# Designing a minibinder against a Bacteroidota DsrE family protein

The target is a DsrE family protein from Bacteroidota: MKKFLFLVAVILLSSNLYSQLPPYLEGKLIYPVLNFHPFMGVIKTENTSLTYNEDIEYKVVIDVYDRIKDSTQINDALREAARTYNLNVANGVPAEKLKMAVVVHGGACQAILDDATYQDKYGVPNPNIPLIARMSEDGVKFYVCAQSIGILQIPRESLAPQIEVSLSAKTALITLDQMGYSYLNVNED

The starting design, a 63-residue minibinder, is the first template: SMTLEEAEQLLEYFYSLMDESPENGKPGASNLSDDEIDLLFDALDVVASGQDPDDDSRRRFFF

Here is the predicted structure of the unmutated complex.
């Protein structure tokens, strides 16, 4: 029991440092576009395979359904969507050639509330808003599942202004697939 | 694993919490914690399919 408690304490102390990058990566990360969180960083790497191919349309849809774990921090799945944007640009894809869609459903719908509604529930401004605004300015499309917000009784006027409402995550993903978007699941669950 | 009976009881409880609707149009989910929202969706999947929501494919029922 003492050895298990010691191991758990060590892991928890390490997770405090996980909002910070491993020390040996200091100076080795680039942030080509988005830098709202240290974990959006890309390890600078030379001479890689599967780099930018100008004959390919780079279209990706990020599936986001993980709930908020820390209301003061960017949602983990949204953070990974942002890192995916950075990874493609670091891989040589011109930012204007990258088409990204983000489909939000389930408990993740809380992460895309407007500031007033988010603050009423969590007591702090929505930390995801600056990220959503910047990604939207860069051409990223954000869609929310109307089935999810209907079940949660979230009025659409309570969402961040950049959020477009789709009938469902399923129909949005089907439509985007037919438009040639590659599907990525970045959720922990 | 959540049983059908447990799922039905959870849904009645969550609906009662959400039915305390805010006078000013606040989301019904404002009365639920994020853990409770997860359980709400899990319970809906159980009721709709009669199956354990541990399978990721079943959780997609409401997306």
């Amino acid at each position: 029991m003492k050895k298990f408690l010691f191991l758990v304490a060590v892991i928890l102390l390490s997770s405090n440092l996980y909002s910070q990058l491993p020390p040996y990566l200091e100076g080795k990360l680039i942030y080509p576009v988005l830098n709202f969180h240290p974990f959006m960083g890309v390890i600078k790497t030379e001479n890689t395979s599967l780099t930018y191919n100008e004959d390919i349309e780079y279209k990706v849809v990020i599936d986001v359904y993980d709930r908020i774990k820390d209301s003061t921090q960017i949602n983990d799945a949204l953070r990974e969507a942002a890192r995916t944007y950075n990874l493609n640009v670091a891989n040589g894809v011109p930012a204007e050639k990258l088409k990204m869609a983000v489909v939000v459903h389930g408990g993740a719908c809380q992460a895309i509330l407007d500031d007033a509604t988010y603050q009423d529930k969590y007591g702090v401004p929505n930390p995801n808003i600056p990220l959503i605004a910047r990604m939207s300015e860069d051409g990223v499309k954000f869609y929310v599942c109307a089935q999810s917000i209907g079940i949660l009784q979230i009025p659409r006027e309570s969402l961040a202004p950049q959020i477009e409402v789709s009938l469902s995550a399923k129909t949005a993903l089907i439509t985007l697939d037919q438009m040639g978007y590659s599907y990525l699941n970045v959720n922990e669950d | 694993s959540m049983t059908l009976e447990e799922a039905e009881q959870l849904l009645e409880y969550f609906y009662s919490l959400m039915d305390e609707s805010p006078e000013n149009g606040k989301p019904g989910a404002s009365n639920l914690s994020d853990d409770e929202i997860d359980l709400l969706f899990d319970a809906l999947d159980v009721v709709a399919s009669g199956q354990d929501p541990d399978d990721d494919s079943r959780r997609r029922f409401f997306f």

Structures and outcomes alike are computed predictions; no assay has measured any of this binding.

## 1. M18->A with P27->V

What happens when two nonpolar contact residues of the binder are trimmed or reshaped together? M18, on helix 1, packs against the target's L152 and Q153. P27, in the loop between the helices, covers the target's T117, I154 and P155.

Predicted binding is weaker, and the template stays as it is. The candidate has no reliable modelled pose, so its new contacts can't be read. One possible reason is that alanine offers less nonpolar surface to L152 than methionine does, but the pair doesn't separate the two mutations.

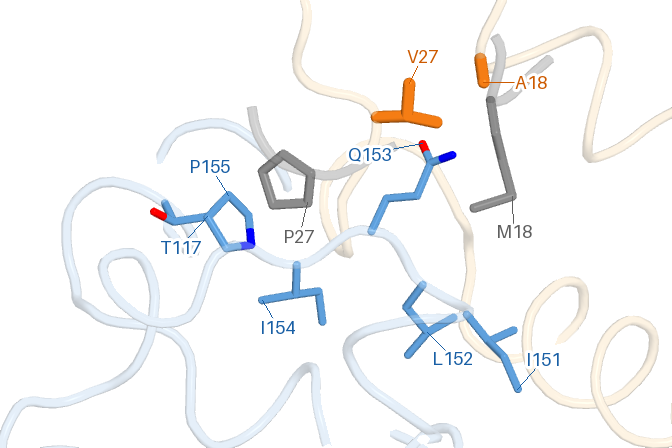
Close-up of M18->A and P27->V, laid onto the earlier pose, with the old side chains gray, the new ones orange and target residues, including T117, L152 and I154, blue. The close-ups each come from a single predicted structure, whose polar contacts are dashed; a bond that most other predictions lack is treated as absent in the text.

## 2. P27->D with D56->L

Can the loop carry a charge at position 27? The template's P27 rests on the target's T117, I154 and P155. The second mutation, D56->L, lies in the loop after helix 2, where D56 has no steady contact with the target.

This candidate is also predicted to bind less well, so neither mutation is kept. Its pose is too uncertain to show what D27 or L56 touches. Aspartate would put a negative charge beside the largely nonpolar I154 and P155, a plausible cost, though the effect of D56->L is not isolated.

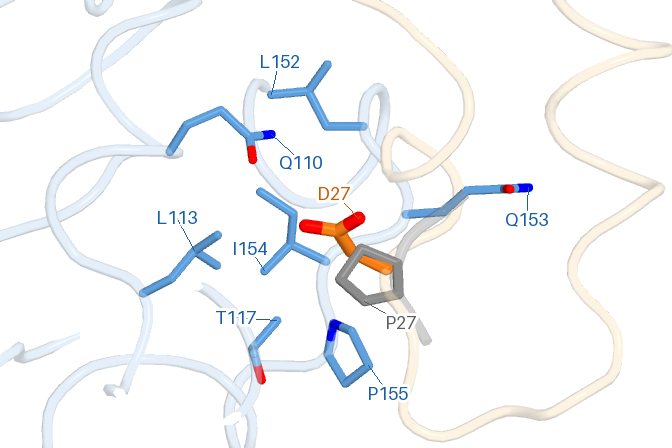
Close-up of P27->D beside the target's T117, I154 and P155.

## 3. Y15->F, P22->V and S30->K

What might three mutations do around the edge of the contact area? Y15 and P22, both on helix 1, make no steady contact with the target. S30, in the loop between the helices, only grazes the target's K121.

The three together are predicted to improve binding by a large margin, and all of them enter the template. K30 now forms a salt bridge with the target's D120 and its side chain hydrogen-bonds to that residue's backbone. V22 packs on Q153, F15 lightly meets I151 and Q153, and K26 loses its packing on D120 but not its salt bridge. Opposite charges at K30 and D120 probably help, although the gain belongs to the set.

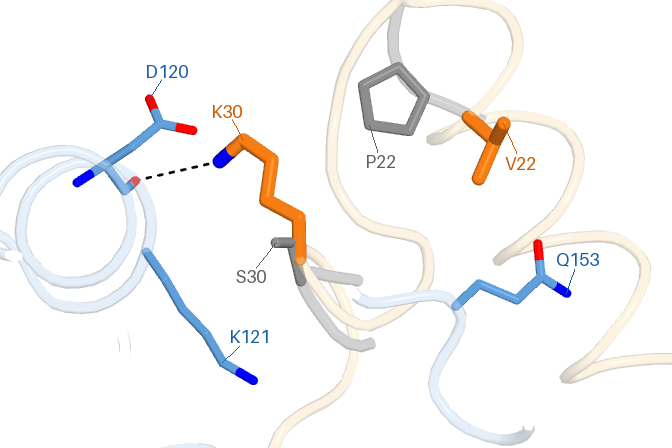
Close-up of S30->K and P22->V, with the target's D120, K121 and Q153.

## 4. D34->M, F61->L and F62->M

Could flexible, nonpolar side chains serve at these three places? D34, on helix 2, hydrogen-bonds to the target's Y122 and packs on it. In the C-terminal loop, F61 touches K170 only lightly, while F62 packs on I151.

No: predicted binding is far weaker, and the template is unchanged. No trustworthy pose emerges, so the replacements' contacts are unknown. Methionine is poorly suited to replace aspartate's hydrogen bond to Y122, which may contribute, but the two phenylalanine mutations could matter as well.

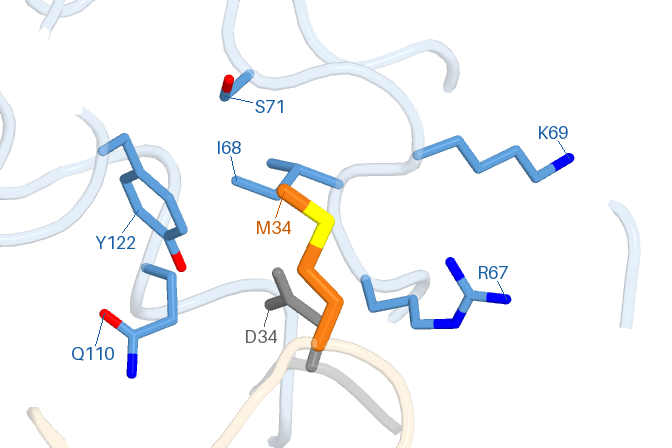
Close-up of D34->M, with the target's R67 and Y122 among the residues drawn.

## 5. L11->V, M18->L and D45->A

Does the shape of the nonpolar side chain at position 18 matter? M18 packs on the target's L152. The other two mutations fall at L11 on helix 1 and D45 on helix 2, neither of which steadily touches the target.

Predicted binding is weaker, and the template keeps its original residues. Yet L18 still packs on L152, V11 and A45 remain without steady contacts, and F41 even gains packing on S148. The interface contacts therefore don't explain the loss, and nothing here shows which mutation is responsible.

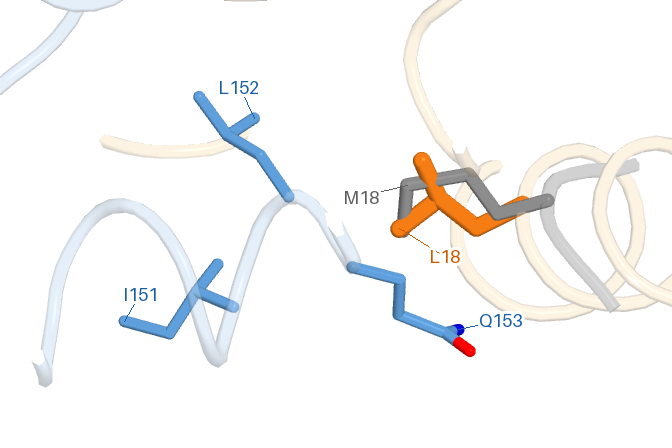
Close-up of M18->L, with the target's I151, L152 and Q153.

## 6. D38->T with F41->L

What if helix 2 gives up both a charge and an aromatic ring? D38 packs on the target's R67 and forms a salt bridge with it. One turn further along, F41 packs on G106, I151 and L152.

This candidate is predicted to bind much less well, and both mutations are dropped. The model gives no dependable pose from which to read T38 or L41. Threonine has no charge with which to pair with R67, a likely part of the problem, but the smaller side chain at 41 arrives at the same time.

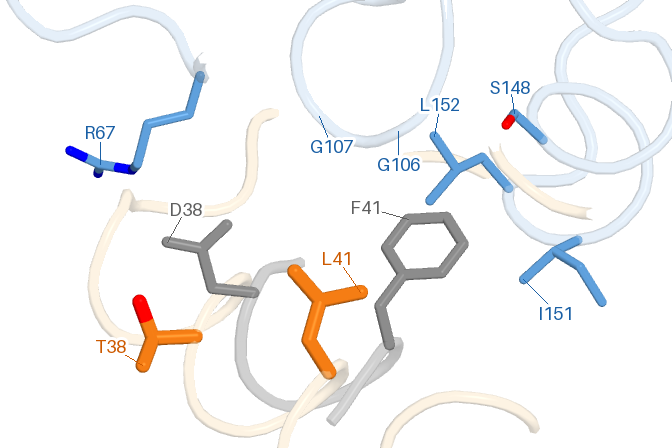
Close-up of F41->L and D38->T, laid onto the earlier pose, with target residues including R67, I151 and L152.

## 7. F41->H with F63->R

Will more polar side chains work where two phenylalanines meet the target? F41, on helix 2, packs on G106, I151 and L152. F63, at the C-terminus, packs on H105, and its backbone hydrogen-bonds with the backbone of K170.

The pair is predicted to impair binding severely, so the template keeps both phenylalanines. Neither new residue has a confidently placed set of contacts. Histidine is more polar than phenylalanine and probably suits the nonpolar I151 and L152 less well, but F63->R may account for some or all of the drop.

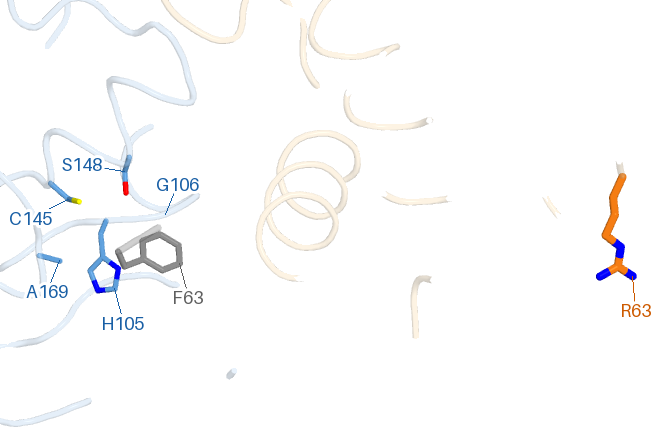
Close-up of F63->R, laid onto the earlier pose, with target residues including H105, S148 and A169.

## 8. A29->S with F62->S

What could two small hydroxyl-bearing side chains do? A29, in the loop between the helices, packs on the target's L152, while its backbone hydrogen-bonds to K121 and to the backbone of L152. F62, near the C-terminus, packs on I151.

Predicted binding is stronger, and both serines join the template. S29 keeps all of A29's contacts and adds a hydrogen bond to Q110. S62 gives up the packing on I151 but hydrogen-bonds to K170. Serine's ability to hydrogen-bond, which alanine's side chain lacks, is a reasonable explanation at 29, though the two mutations are not tested apart.

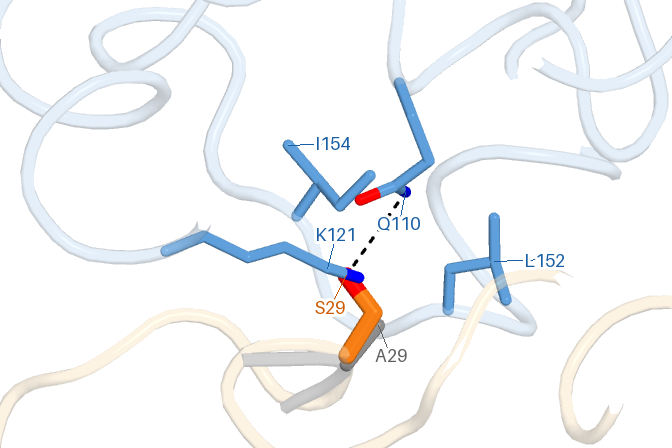
Close-up of A29->S, with the target's Q110, K121, L152 and I154.

## 9. V22->A, I37->F and F63->Y

How much freedom in size is there at three packed positions? V22, on helix 1, packs on the target's Q153. I37, on helix 2, packs on Q110 and L152. F63 now packs on Q147 and I151.

Little, it seems: predicted binding is far weaker, and the template stands. The contacts of the three new residues can't be assigned with confidence. Phenylalanine is bulkier than isoleucine and may fit poorly between Q110 and L152, yet the blame can't be pinned on position 37 alone.

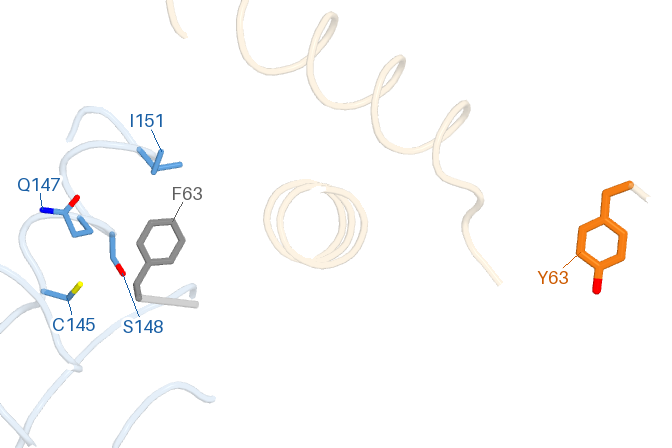
Close-up of F63->Y, laid onto the earlier pose, with the target's C145, Q147, S148 and I151.

## 10. S29->D, D35->F and F63->Q

Is it worth adding a charge at 29 while removing one at 35? S29 hydrogen-bonds to the target's Q110 and, through its backbone, to K121 and L152. D35, on helix 2, forms a salt bridge with R67, and F63 packs on Q147 and I151.

The combination is predicted to impair binding greatly, and none of it is kept. D29 does gain a salt bridge with K121, but F35 only brushes R67. Q63 shifts to H105, K170, S168 and A169, while D19 loses its hydrogen bond to Q153 and G28 one of its backbone bonds. Losing the negative charge opposite R67 may matter, among several simultaneous changes.

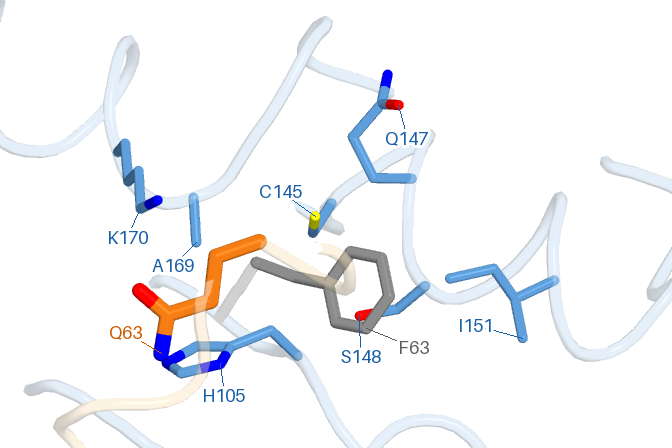
Close-up of F63->Q, with target residues including H105, Q147, I151 and K170.

## 11. S29->A, D34->Y and F63->T

What if position 29 returns to alanine while 34 and 63 change too? S29 supplies the side-chain hydrogen bond to the target's Q110. D34 hydrogen-bonds to Y122 and packs on it, and F63 packs on Q147 and I151.

Predicted binding drops by a wide margin, and the template is retained. The pose is again unreliable, so no new contacts can be described. Tyrosine is much larger than aspartate and uncharged, which could disturb the fit at Y122, but the other two mutations remain possible causes.

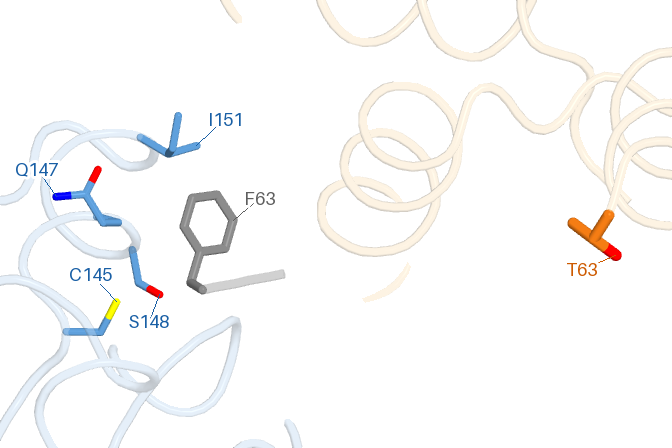
Close-up of F63->T, laid onto the earlier pose, with the target's C145, Q147, S148 and I151.

## 12. G28->Q with F63->H

Can the loop accept a long side chain at its glycine? G28 joins the target through backbone-to-backbone hydrogen bonds with L152 and Q153. F63 again contributes packing on Q147 and I151.

The candidate is predicted to bind far more weakly, so G28 and F63 both remain. Where Q28 and H63 would settle is not clear from the model. Glycine has no side chain, and adding one where the backbones pair closely may cause crowding; F63->H could equally be at fault.

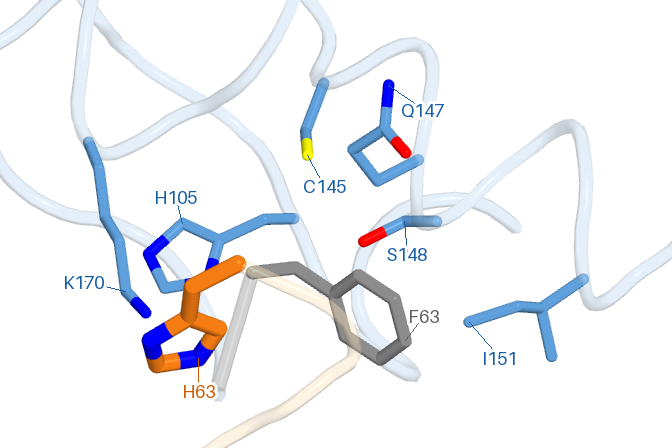
Close-up of F63->H, with target residues including H105, Q147, I151 and K170.

## 13. K26->E with K30->R

Does the binder need both of its lysines near D120? K26 forms a salt bridge with this target residue. K30 does so too, and also packs on D120 and K121 and hydrogen-bonds to the backbone of D120.

Predicted binding is essentially unchanged, and the template keeps its lysines. E26 makes no steady contact, whereas R30 preserves every contact listed for K30. Arginine carries the same positive charge as lysine, so position 30 may be enough to hold D120 when 26 lets go.

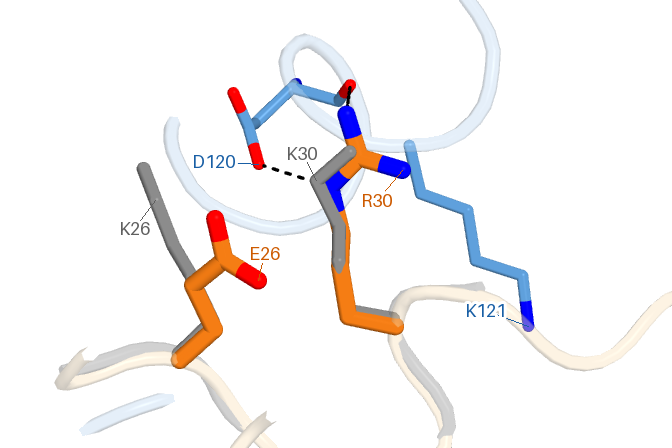
Close-up of K30->R and K26->E, with the target's D120 and K121.

## 14. D38->N with F41->Y

Are near-neighbors in shape good enough on helix 2? D38 packs on the target's R67 and forms a salt bridge with it. F41 packs on G106, I151 and L152.

They are not, by this prediction: binding is far weaker, and the template is left alone. N38 still packs on R67 but without the salt bridge. Y41 keeps the packing of F41 and adds a side-chain hydrogen bond to the backbone of S148. Asparagine's lack of charge is a plausible cause, though the added hydroxyl at 41 can't be excluded.

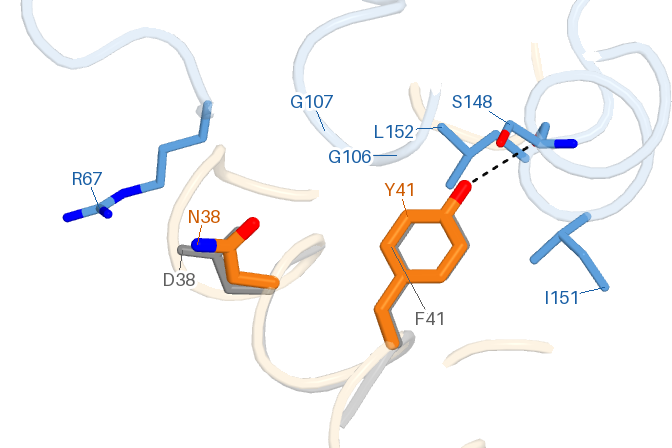
Close-up of F41->Y and D38->N, with target residues including R67, S148, I151 and L152.

## 15. P27->V with D35->E

What if two residues are swapped for others of similar character? P27 packs on the target's T117, I154 and P155. D35, on helix 2, forms a salt bridge with R67.

Predicted binding is stronger, and both mutations enter the template. V27 keeps T117 and I154 but loses P155, and E35 only skims R67. Elsewhere, K26 packs on D120 and D34 on R67. Valine stays nonpolar and glutamate stays negative, which may be why the swaps are tolerated; the contacts don't clearly show where the gain comes from.

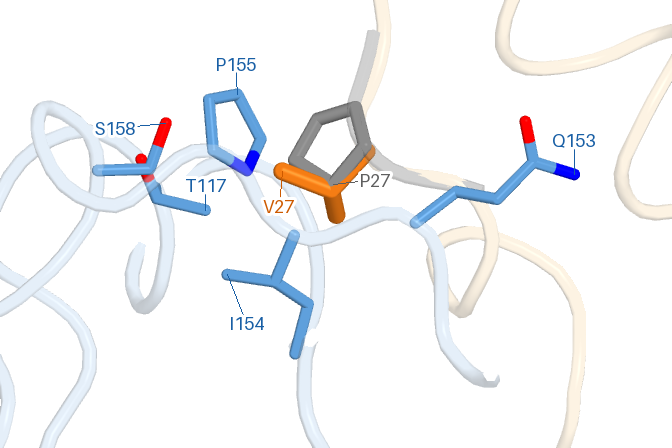
Close-up of P27->V, with target residues including T117, I154 and P155.

## 16. L4->V, M18->A and F61->Y

Is the methionine at 18 still needed in the new template? M18 packs on the target's L152. L4, on helix 1, has no steady contact, and F61 merely grazes I151.

There is next to no difference in predicted binding, and the template carries on unchanged. A18 only just reaches Q153, Y61 has no steady contact, and F15 gains packing on I151. That nonpolar contact from F15 may offset the smaller side chain at 18.

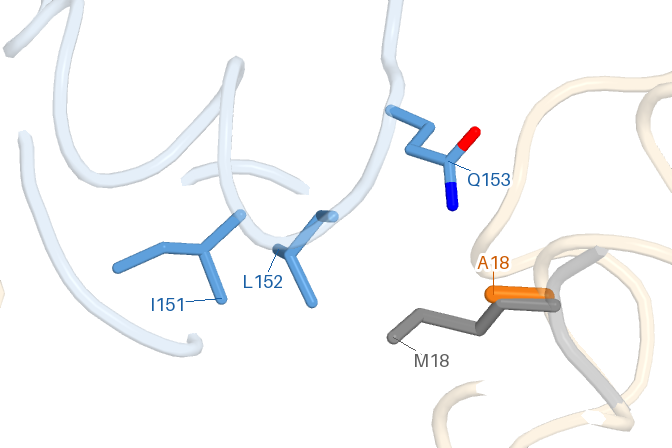
Close-up of M18->A, with the target's I151, L152 and Q153.

## 17. M18->A, S49->A and F61->Y

And if S49, rather than L4, changes alongside the same two mutations? M18 packs on the target's L152, F61 grazes I151, and S49, on helix 2, touches nothing steadily.

This time predicted binding is weaker, and the template holds. A18 again barely meets Q153, but Y61 packs on H105 and V27 regains P155. A49 makes no steady contact, so the interface doesn't explain why this candidate falls behind.

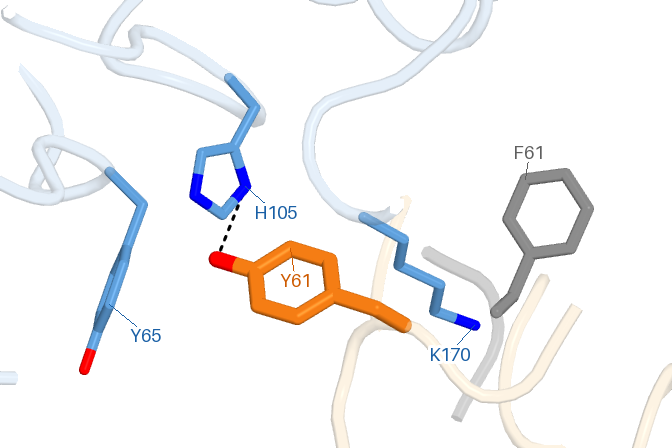
Close-up of F61->Y, with the old binder laid onto the new pose and the target's Y65, H105 and K170 drawn.

## What this target wants from a binder

The best design is the template with Y15->F, P22->V, S30->K, A29->S, F62->S, P27->V and D35->E, and its predicted binding is far stronger than the starting design's: SMTLEEAEQLLEYFFSLMDESVENGKVGSKNLSDEEIDLLFDALDVVASGQDPDDDSRRRFSF

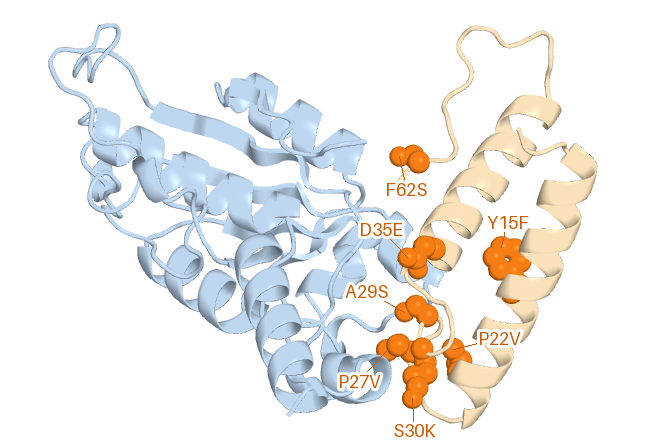
The whole final complex, with the target pale blue, the binder pale orange and the side chains that differ from the start shown as orange spheres.

The predictions favor a nonpolar helix 2 face, with I37 and F41 against the target's Q110, I151 and L152. Every replacement tried at 41 comes with a large loss, but always in company. Nearby, the negative charges of D34 and D38 suit Y122 and R67; at 35, glutamate is accepted in a successful pair.

In the loop, they favor a positive side chain at 30 facing D120, glycine at 28, serine at 29 and a nonpolar residue at 27. The charge at 26 looks dispensable while 30 keeps its own. M18 is best left alone, though alanine there is sometimes nearly neutral.

What should be avoided is uncharged residues at 34 and 38, and changes at F63: all five tried there accompany large losses, although none was tested alone and F63 has no listed contact in the best design's interface.